# A minibinder against Ixodes acireductone dioxygenase

An arginine on one strand of the target, the Fe(2+)-requiring acireductone dioxygenase of Ixodes, met the starting binder with its backbone, its side-chain stem and its charged tip. That binder was a minibinder of 71 residues. Every structure and binding outcome described here came from computational prediction, and none was measured.

Target sequence: MFRSLNFHLFFLKASSTEDGERELQSLMQQLGWYRKRDEIMDPNISMDKKTLQAMGGEHRHPDMEVRYIKQGACYFDVRDSQDRWVRIEVSAGDHIVLPPKIYHRFNPSIIKEVTVMCIIVPEGFTYTAEFRET

Starting binder: MITPRELFAEKLEQLLDAFAEGRIDSAPFVLADEDGRLLVAEIRKDPDGILVVSIRPVTSDGSNRFVELLN

Computed backbone of the complex, before any changes:
Amino acid sequence: MFRSLNFHLFFLKASSTEDGERELQSLMQQLGWYRKRDEIMDPNISMDKKTLQAMGGEHRHPDMEVRYIKQGACYFDVRDSQDRWVRIEVSAGDHIVLPPKIYHRFNPSIIKEVTVMCIIVPEGFTYTAEFRET
Amino acid sequence: MITPRELFAEKLEQLLDAFAEGRIDSAPFVLADEDGRLLVAEIRKDPDGILVVSIRPVTSDGSNRFVELLN
């Protein structure tokens, strides 16, 4: 069950990207986090093997993960409390919050349209990933 | 004490359990967000057997659409 991690997975679905940007700004202000960069993913452009392995590998971070979809749609795969893969669909105007230390993966090969995903991070953020070993 | 966000997460996992065990088919559900806004959630299984969750807000005229999705 997601609540056992002290943070809960949640989404905010917006009726427009303008509303989505407003809601994201509110969340960023509440957290004191900022928009570090945008990732652009084009389903018609092959990614190199190293990048695919980094994104598609099942991993976790010590920090809460916040992502905002500026354009397009994509899927986040997360492990639930029973270690099942759950695929969360997010689209333009939506943001998703992953709790700290939840195992997840991101498969760009199932994206069907050009997607722009904004990376939201805390001050002094250092990327750290712990990949899961079976 | 359970917050609205915790209640949302708990209800979602209960729906995932029921769906994975075959107790329900793909169907829309009503959930409340942290602010009490109504959302329509749909759970389906993709061809690879992965559970897919899709959530949309209920608009001001979405009451008619909301009723259609629940029927």

The arginine was target Arg87. The binder's third strand lay alongside it, with Leu51 and Val53 hydrogen bonding to its backbone and Ile50 and Val52 resting against it, while binder Asp46 supplied a salt bridge. On the binder's first helix, Glu13, Leu16 and Asp17 met target Ser81, Gln82, Arg84 and Val86, and earlier residues reached the target's His8 to Phe11 segment. The starting binder served as the current lead until a variant outranked it. Edited positions always belong to the binder.

1. Changing Asp17 to His, Ile50 to Trp and Ile55 to Glu made the design rank worse. Asp17 had hydrogen bonded to target Gln82 and formed a salt bridge with Arg84. On the third strand, Ile50 had rested on target Trp85 and Arg87, and Ile55 on target Phe11 and Lys13. The variant could not be placed reliably, so the lost salt bridge, the extra bulk and the new charge beside an aromatic ring all remained possible causes.

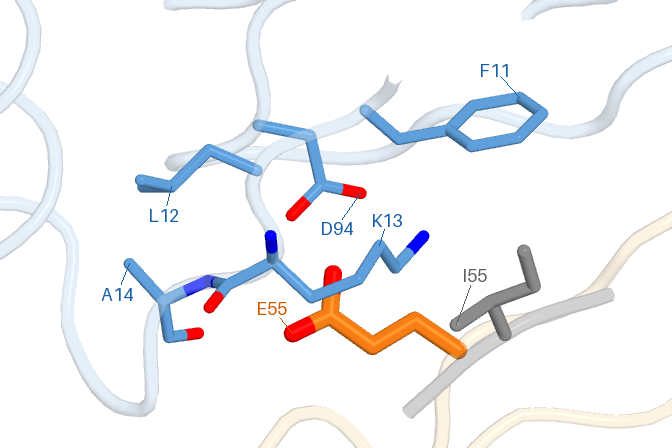
Ile55 to Glu, overlaid on the earlier pose near target Phe11, Lys13 and Asp94, with the old side chain gray, the new one orange and target residues blue. In every panel, a dashed line is a polar contact in that particular model; the text goes by what most predictions agree on, which may be fewer bonds.

2. With Arg5 to Glu, Asp35 to Asn and Ser60 to Asp, the ranking stayed about the same. Arg5, on the first helix, had leaned on target Phe10, whereas the two loop residues had no lasting contact. The prediction settled on no dependable arrangement, leaving the effect of the charge reversal unclear, and the edits were not kept.

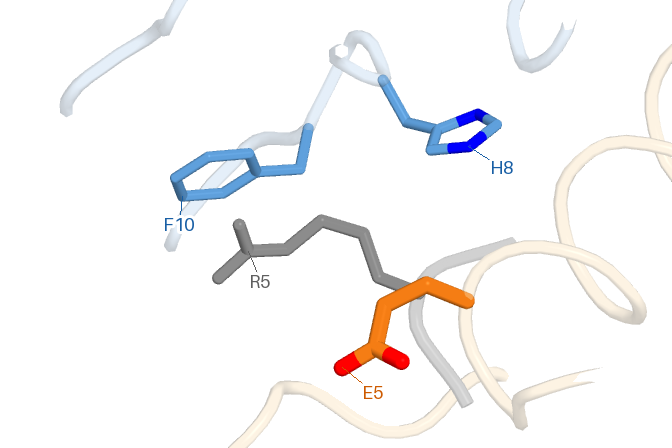
Arg5 to Glu, overlaid on the earlier pose beside target His8 and Phe10.

3. The variant carrying Glu13 to Gln and Asp17 to Gln ranked worse. These helix carboxylates had engaged target Ser81, Gln82 and Arg84. Glutamine can still hydrogen bond but cannot form a salt bridge, which suggested that this patch preferred negative charge. However, the new pose was uncertain and neither edit was tested alone.

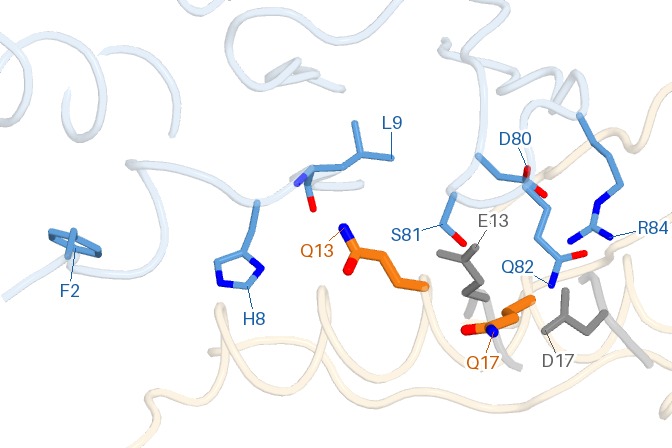
Glu13 to Gln and Asp17 to Gln, with target Asp80, Ser81, Gln82 and Arg84.

4. Arg37 to Lys, on the second strand, left the modelled interaction essentially unchanged. Arginine had formed a salt bridge with target Glu23, but lysine found no steady partner, and binder Val53 lost touch with target Ile88. The bridge therefore seemed to contribute little. The starting binder remained the current lead.

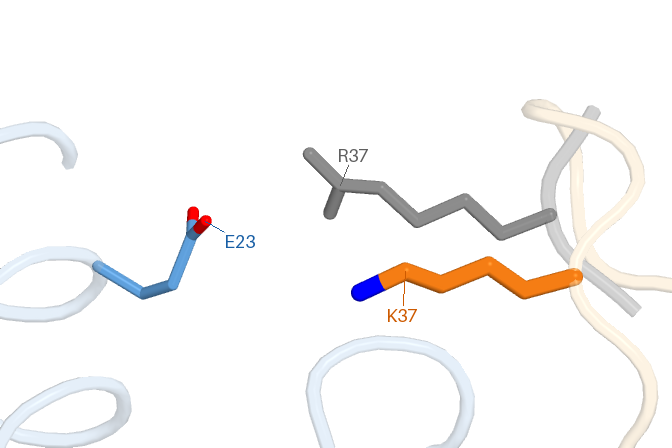
Arg37 to Lys, with target Glu23.

5. A worse ranking followed Phe8 to Trp, Leu16 to Asn and Leu51 to Ile. On the helix, Phe8 had contacted target Phe11 and Leu16 had covered target Val86, while strand residue Leu51 had paired with the backbone of target Arg87. No trustworthy pose emerged. A short polar asparagine would be a poor cover for valine, although the other edits could also have been responsible.

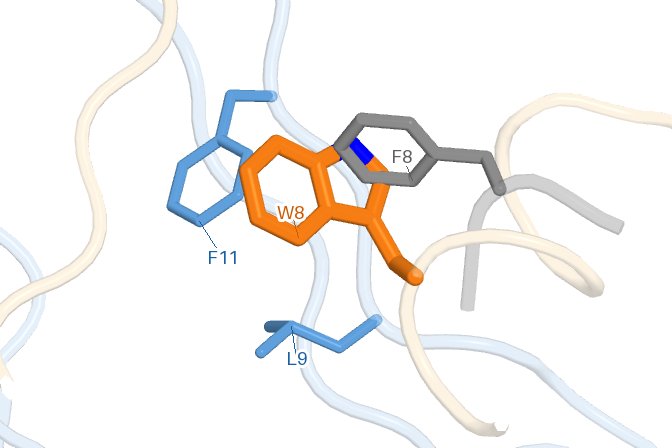
Phe8 to Trp, overlaid on the earlier pose near target Leu9 and Phe11.

6. Glu10 to Gln together with Pro57 to Glu ranked level with the current lead and was not carried forward. Helix residue Glu10 had formed a salt bridge with target Arg3, and Pro57 on the third strand had lain against target Lys13. The variant's placement was too uncertain to show whether the new glutamate reached that lysine.

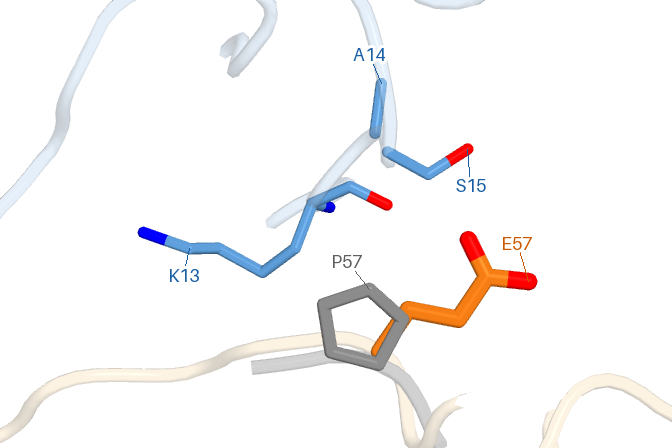
Pro57 to Glu, overlaid on the earlier pose beside target Lys13, Ala14 and Ser15.

7. Shortening Glu10 to Asp made no appreciable difference to the ranking. Aspartate kept the charge but lost the bridge to target Arg3. The binder also shifted, separating its Val53 from target Ile88 and its Ile55 from target Lys13. As in the previous variant, the Arg3 bridge appeared dispensable. The edit was not retained.

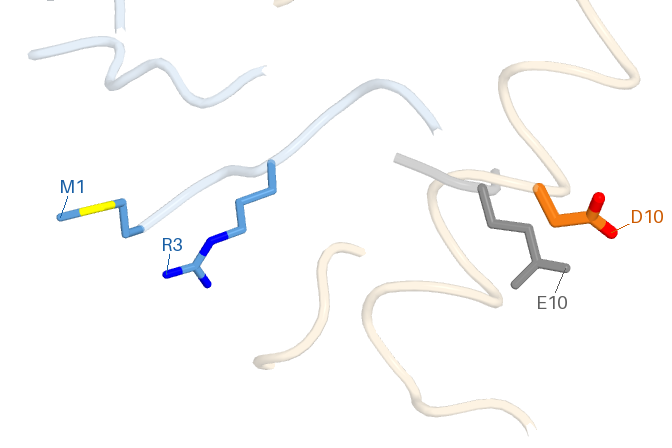
Glu10 to Asp, with target Met1 and Arg3.

8. Leu51 to Pro and Ser54 to Lys, both on the third strand, strengthened the modelled interaction, and this variant became the current lead. Serine had hydrogen bonded to target Glu89, whereas lysine lay along it and formed a salt bridge. Proline lacks an amide hydrogen and often disrupts strands, but its carbonyl can still accept a hydrogen bond, and the backbone link to target Arg87 survived. The pose shifted, bringing binder Arg44 into a salt bridge with target Glu89, Ile50 onto target Val86 and Pro57 onto target Ala14. Binder Arg5, Phe8 and Val53 lost their respective packing with target Phe10, Phe11 and Ile88. Better charge pairing around Glu89 was a plausible explanation, but the two edits were never separated.

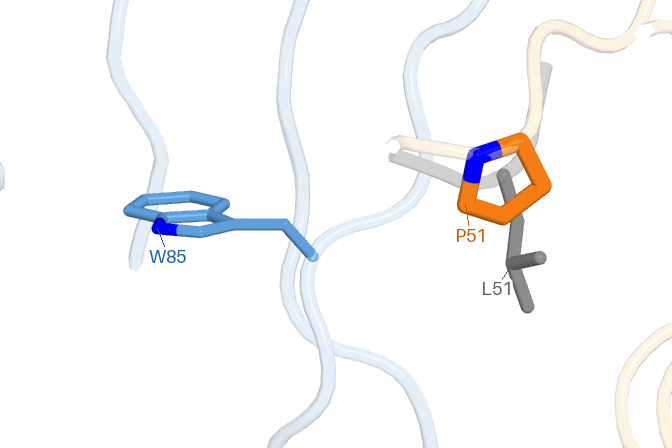
Leu51 to Pro, with target Trp85.

9. After Arg5 to Gln and Leu39 to Lys, the design ranked much as before, and the current lead stood. Arg5 had by now been resting on target Leu9, and glutamine made no persistent contact in its place. Position 39, on the second strand, had no steady partner with either side chain. Binder Pro57 also left target Ala14, with no evident net cost.

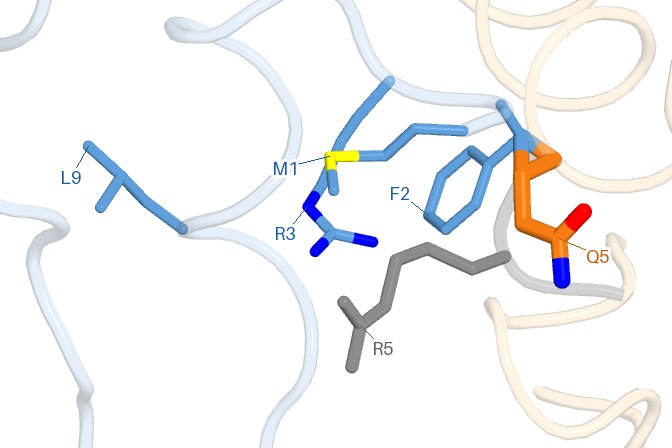
Arg5 to Gln, with target Met1, Phe2, Arg3 and Leu9.

10. Combining Arg5 to Gln, Pro28 to Gly and Asp35 to Asn gave a better ranking, and all three edits entered the current lead. Gln5 only grazed target Phe7, in place of arginine's contact with target Leu9. Neither position 28 on the first strand nor loop position 35 held the target before or after. Elsewhere, binder Leu16 gained contact with target Asp80, and Val53 returned to target Ile88. The edits at 5 and 35 had each appeared in neutral variants, hinting at an indirect effect of the flexible glycine or of the combination, but no variant isolated either possibility.

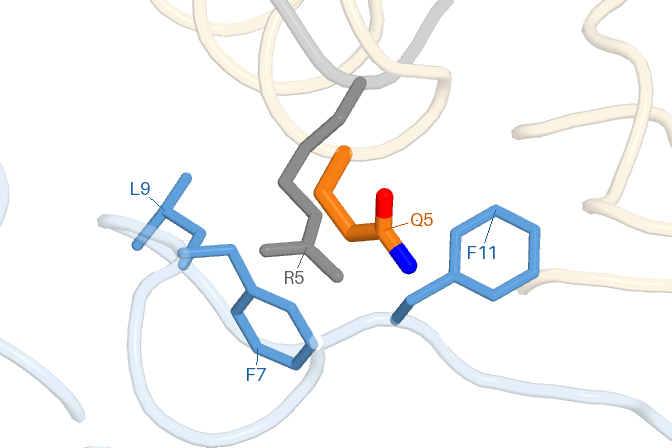
Arg5 to Gln, with target Phe7, Leu9 and Phe11.

11. The single edit Leu31 to Trp made the modelled interaction far stronger and was carried forward. Neither side chain at this first-strand position made steady contact with the target. The gains appeared on the helix, where binder Phe8 and Leu12 closed onto target Phe10, while strand residue Val53 again parted from target Ile88. The large indole may have adjusted the binder's own packing so that it presented a better hydrophobic surface. The improvement belonged to this edit, although its mechanism remained an inference.

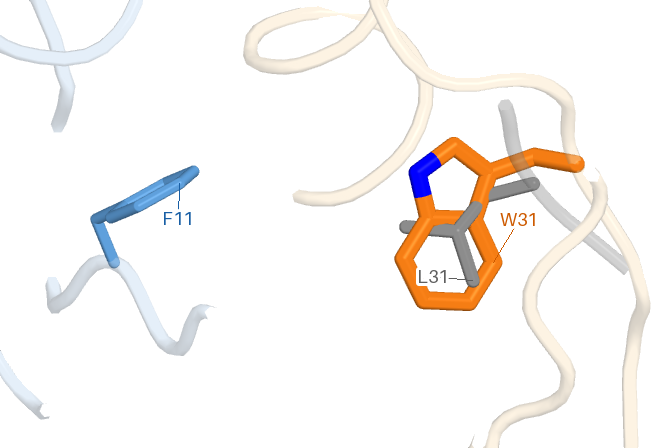
Leu31 to Trp, with target Phe11.

12. Asp17 to Glu with Lys54 to His ranked far worse than the current lead. Asp17 had held target Gln82 and Arg84, Lys54 had paired with target Glu89, and the variant had no reliable placement. Both edits might pass as mild, yet glutamate pushes its charge farther out, and histidine is shorter than lysine and mostly neutral. Either could have spoiled a well-fitted salt bridge.

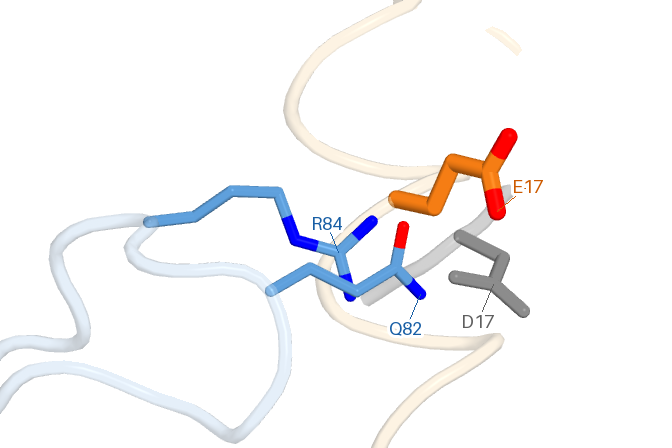
Asp17 to Glu, overlaid on the earlier pose beside target Gln82 and Arg84.

13. Changing Leu16 to Glu weakened the modelled interaction greatly. Leucine had nestled against target Asp80 and Val86, but glutamate kept no stable contact and the binder adopted a different pose. The edit probably both removed the valine's hydrophobic cover and brought negative charge up to an aspartate. Because it came alone, it gave direct evidence that this helix position mattered.

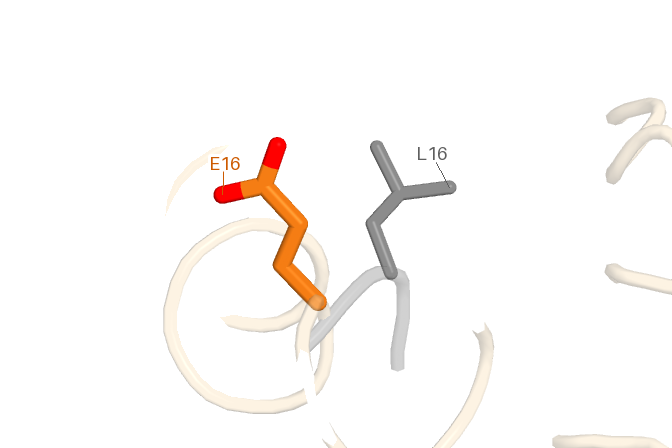
Leu16 to Glu, with the old binder overlaid on the new pose and no target residue near enough to draw.

14. The ranking was far worse with Glu6 to Tyr and Ala9 to Ser, both on the first helix. Glu6 had lacked a steady partner, whereas tyrosine lay against target His8 and Phe10. Serine lost alanine's light touch on target His8. In the shifted pose, binder Pro4 met target Phe10, and binder Gln5 and Leu7 made backbone hydrogen bonds to target Phe11 and Leu9. Binder Phe8 and Leu12, however, came away from Phe10. The new contacts, and relief of a like-charge approach between binder Arg37 and target Lys13, apparently could not replace that packing.

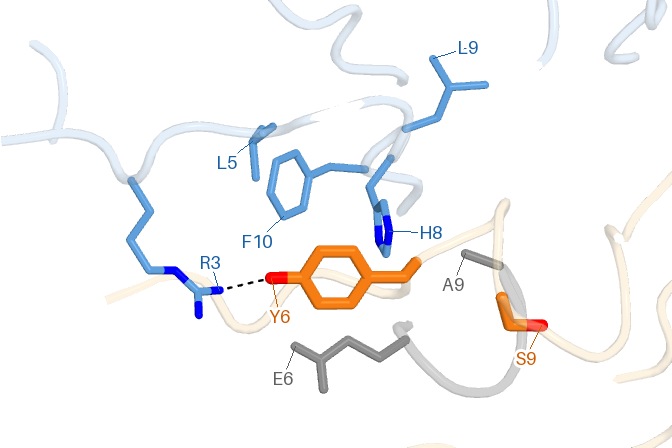
Glu6 to Tyr and Ala9 to Ser, with the old binder overlaid on the new pose near target His8, Leu9 and Phe10.

15. Leu16 to Tyr, Pro51 to Trp and Ile55 to Lys together produced a much weaker modelled interaction. In the current lead, Leu16 had fitted against target Asp80 and Val86, Pro51 had bonded to the backbone of target Arg87, and Ile55 had contacted target Leu12. The variant's pose was unresolved. Crowding by the aromatic rings or charge at a hydrophobic contact could each have contributed.

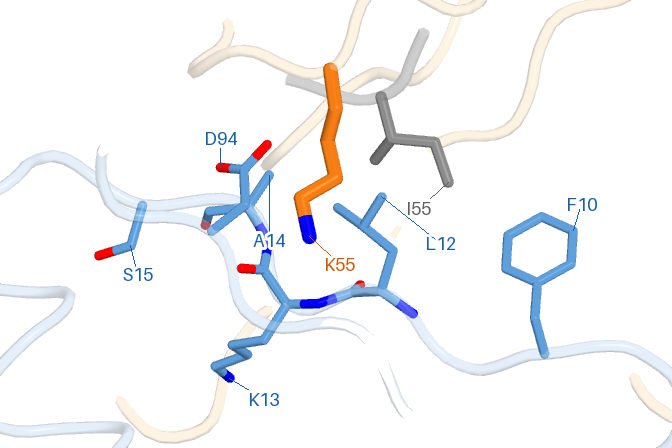
Ile55 to Lys, overlaid on the earlier pose near target Leu12, Lys13 and Asp94.

16. The variant with Ala9 to Tyr, Glu34 to Tyr and Asp48 to Thr ranked worse. Where alanine had only brushed target His8, Tyr9 packed along target Phe7, His8 and Leu9 and hydrogen bonded to the nearby backbone. Binder Val53 also regained target Ile88. In the binder's loops, position 34 lost a faint contact with target Ser4, and position 48 lost its salt bridge to target Arg87. That bridge may have outweighed the gains, though the combined edits left the cause open.

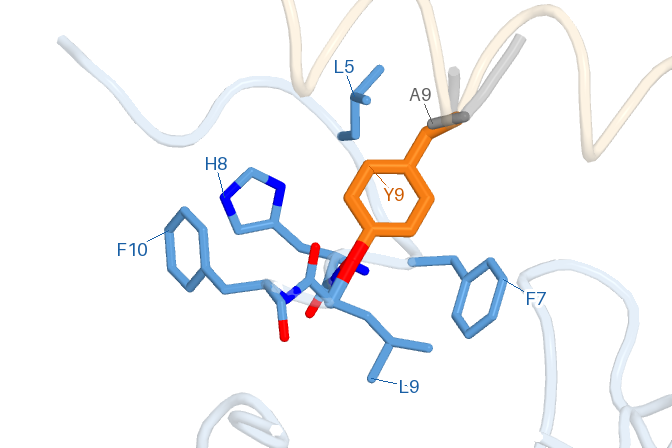
Ala9 to Tyr, with target Phe7, His8, Leu9 and Phe10.

The best design overall was variant 11, which ranked far better than the start and had a confidently predicted interface. It carried Arg5 to Gln, Pro28 to Gly, Leu31 to Trp, Asp35 to Asn, Leu51 to Pro and Ser54 to Lys.

Final binder: MITPQELFAEKLEQLLDAFAEGRIDSAGFVWADENGRLLVAEIRKDPDGIPVVKIRPVTSDGSNRFVELLN

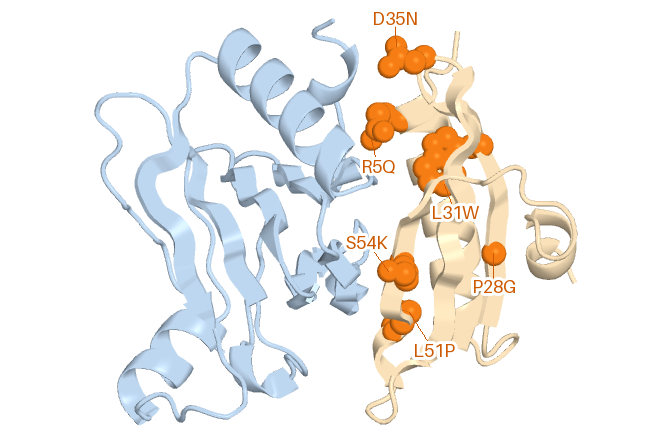
The final complex, with the target pale blue, the binder pale orange and side chains that differ from the start as orange spheres.

The predictions favored a binder strand paired through positions 51 and 53 with the backbone of target Arg87 and Glu89, surrounded by complementary charges. Binder Asp46 and Asp48 faced the arginine, and a long, positive Lys54 faced the glutamate. Aliphatic side chains at binder positions 50, 52 and 55 supplied the packing along that strand.

On the helix, the predictions favored leucine at 16 against target Val86, flanked by acidic Glu13 and Asp17 for target Ser81, Gln82 and Arg84. They also favored hydrophobic Phe8 and Leu12 on target Phe10, an arrangement that arrived with tryptophan at binder position 31 even though it had no steady target contact itself.

The clearest thing to avoid was negative charge at binder position 16. Variants with several edits also cautioned, less directly, against replacing Asp17, putting a charge at 55, removing the charge at 48 or 54, and adding aromatic bulk early in the helix. Extra contacts did not yield a stronger predicted interaction in variants that gave up the existing packing on target Phe10 or a salt bridge to target Arg87.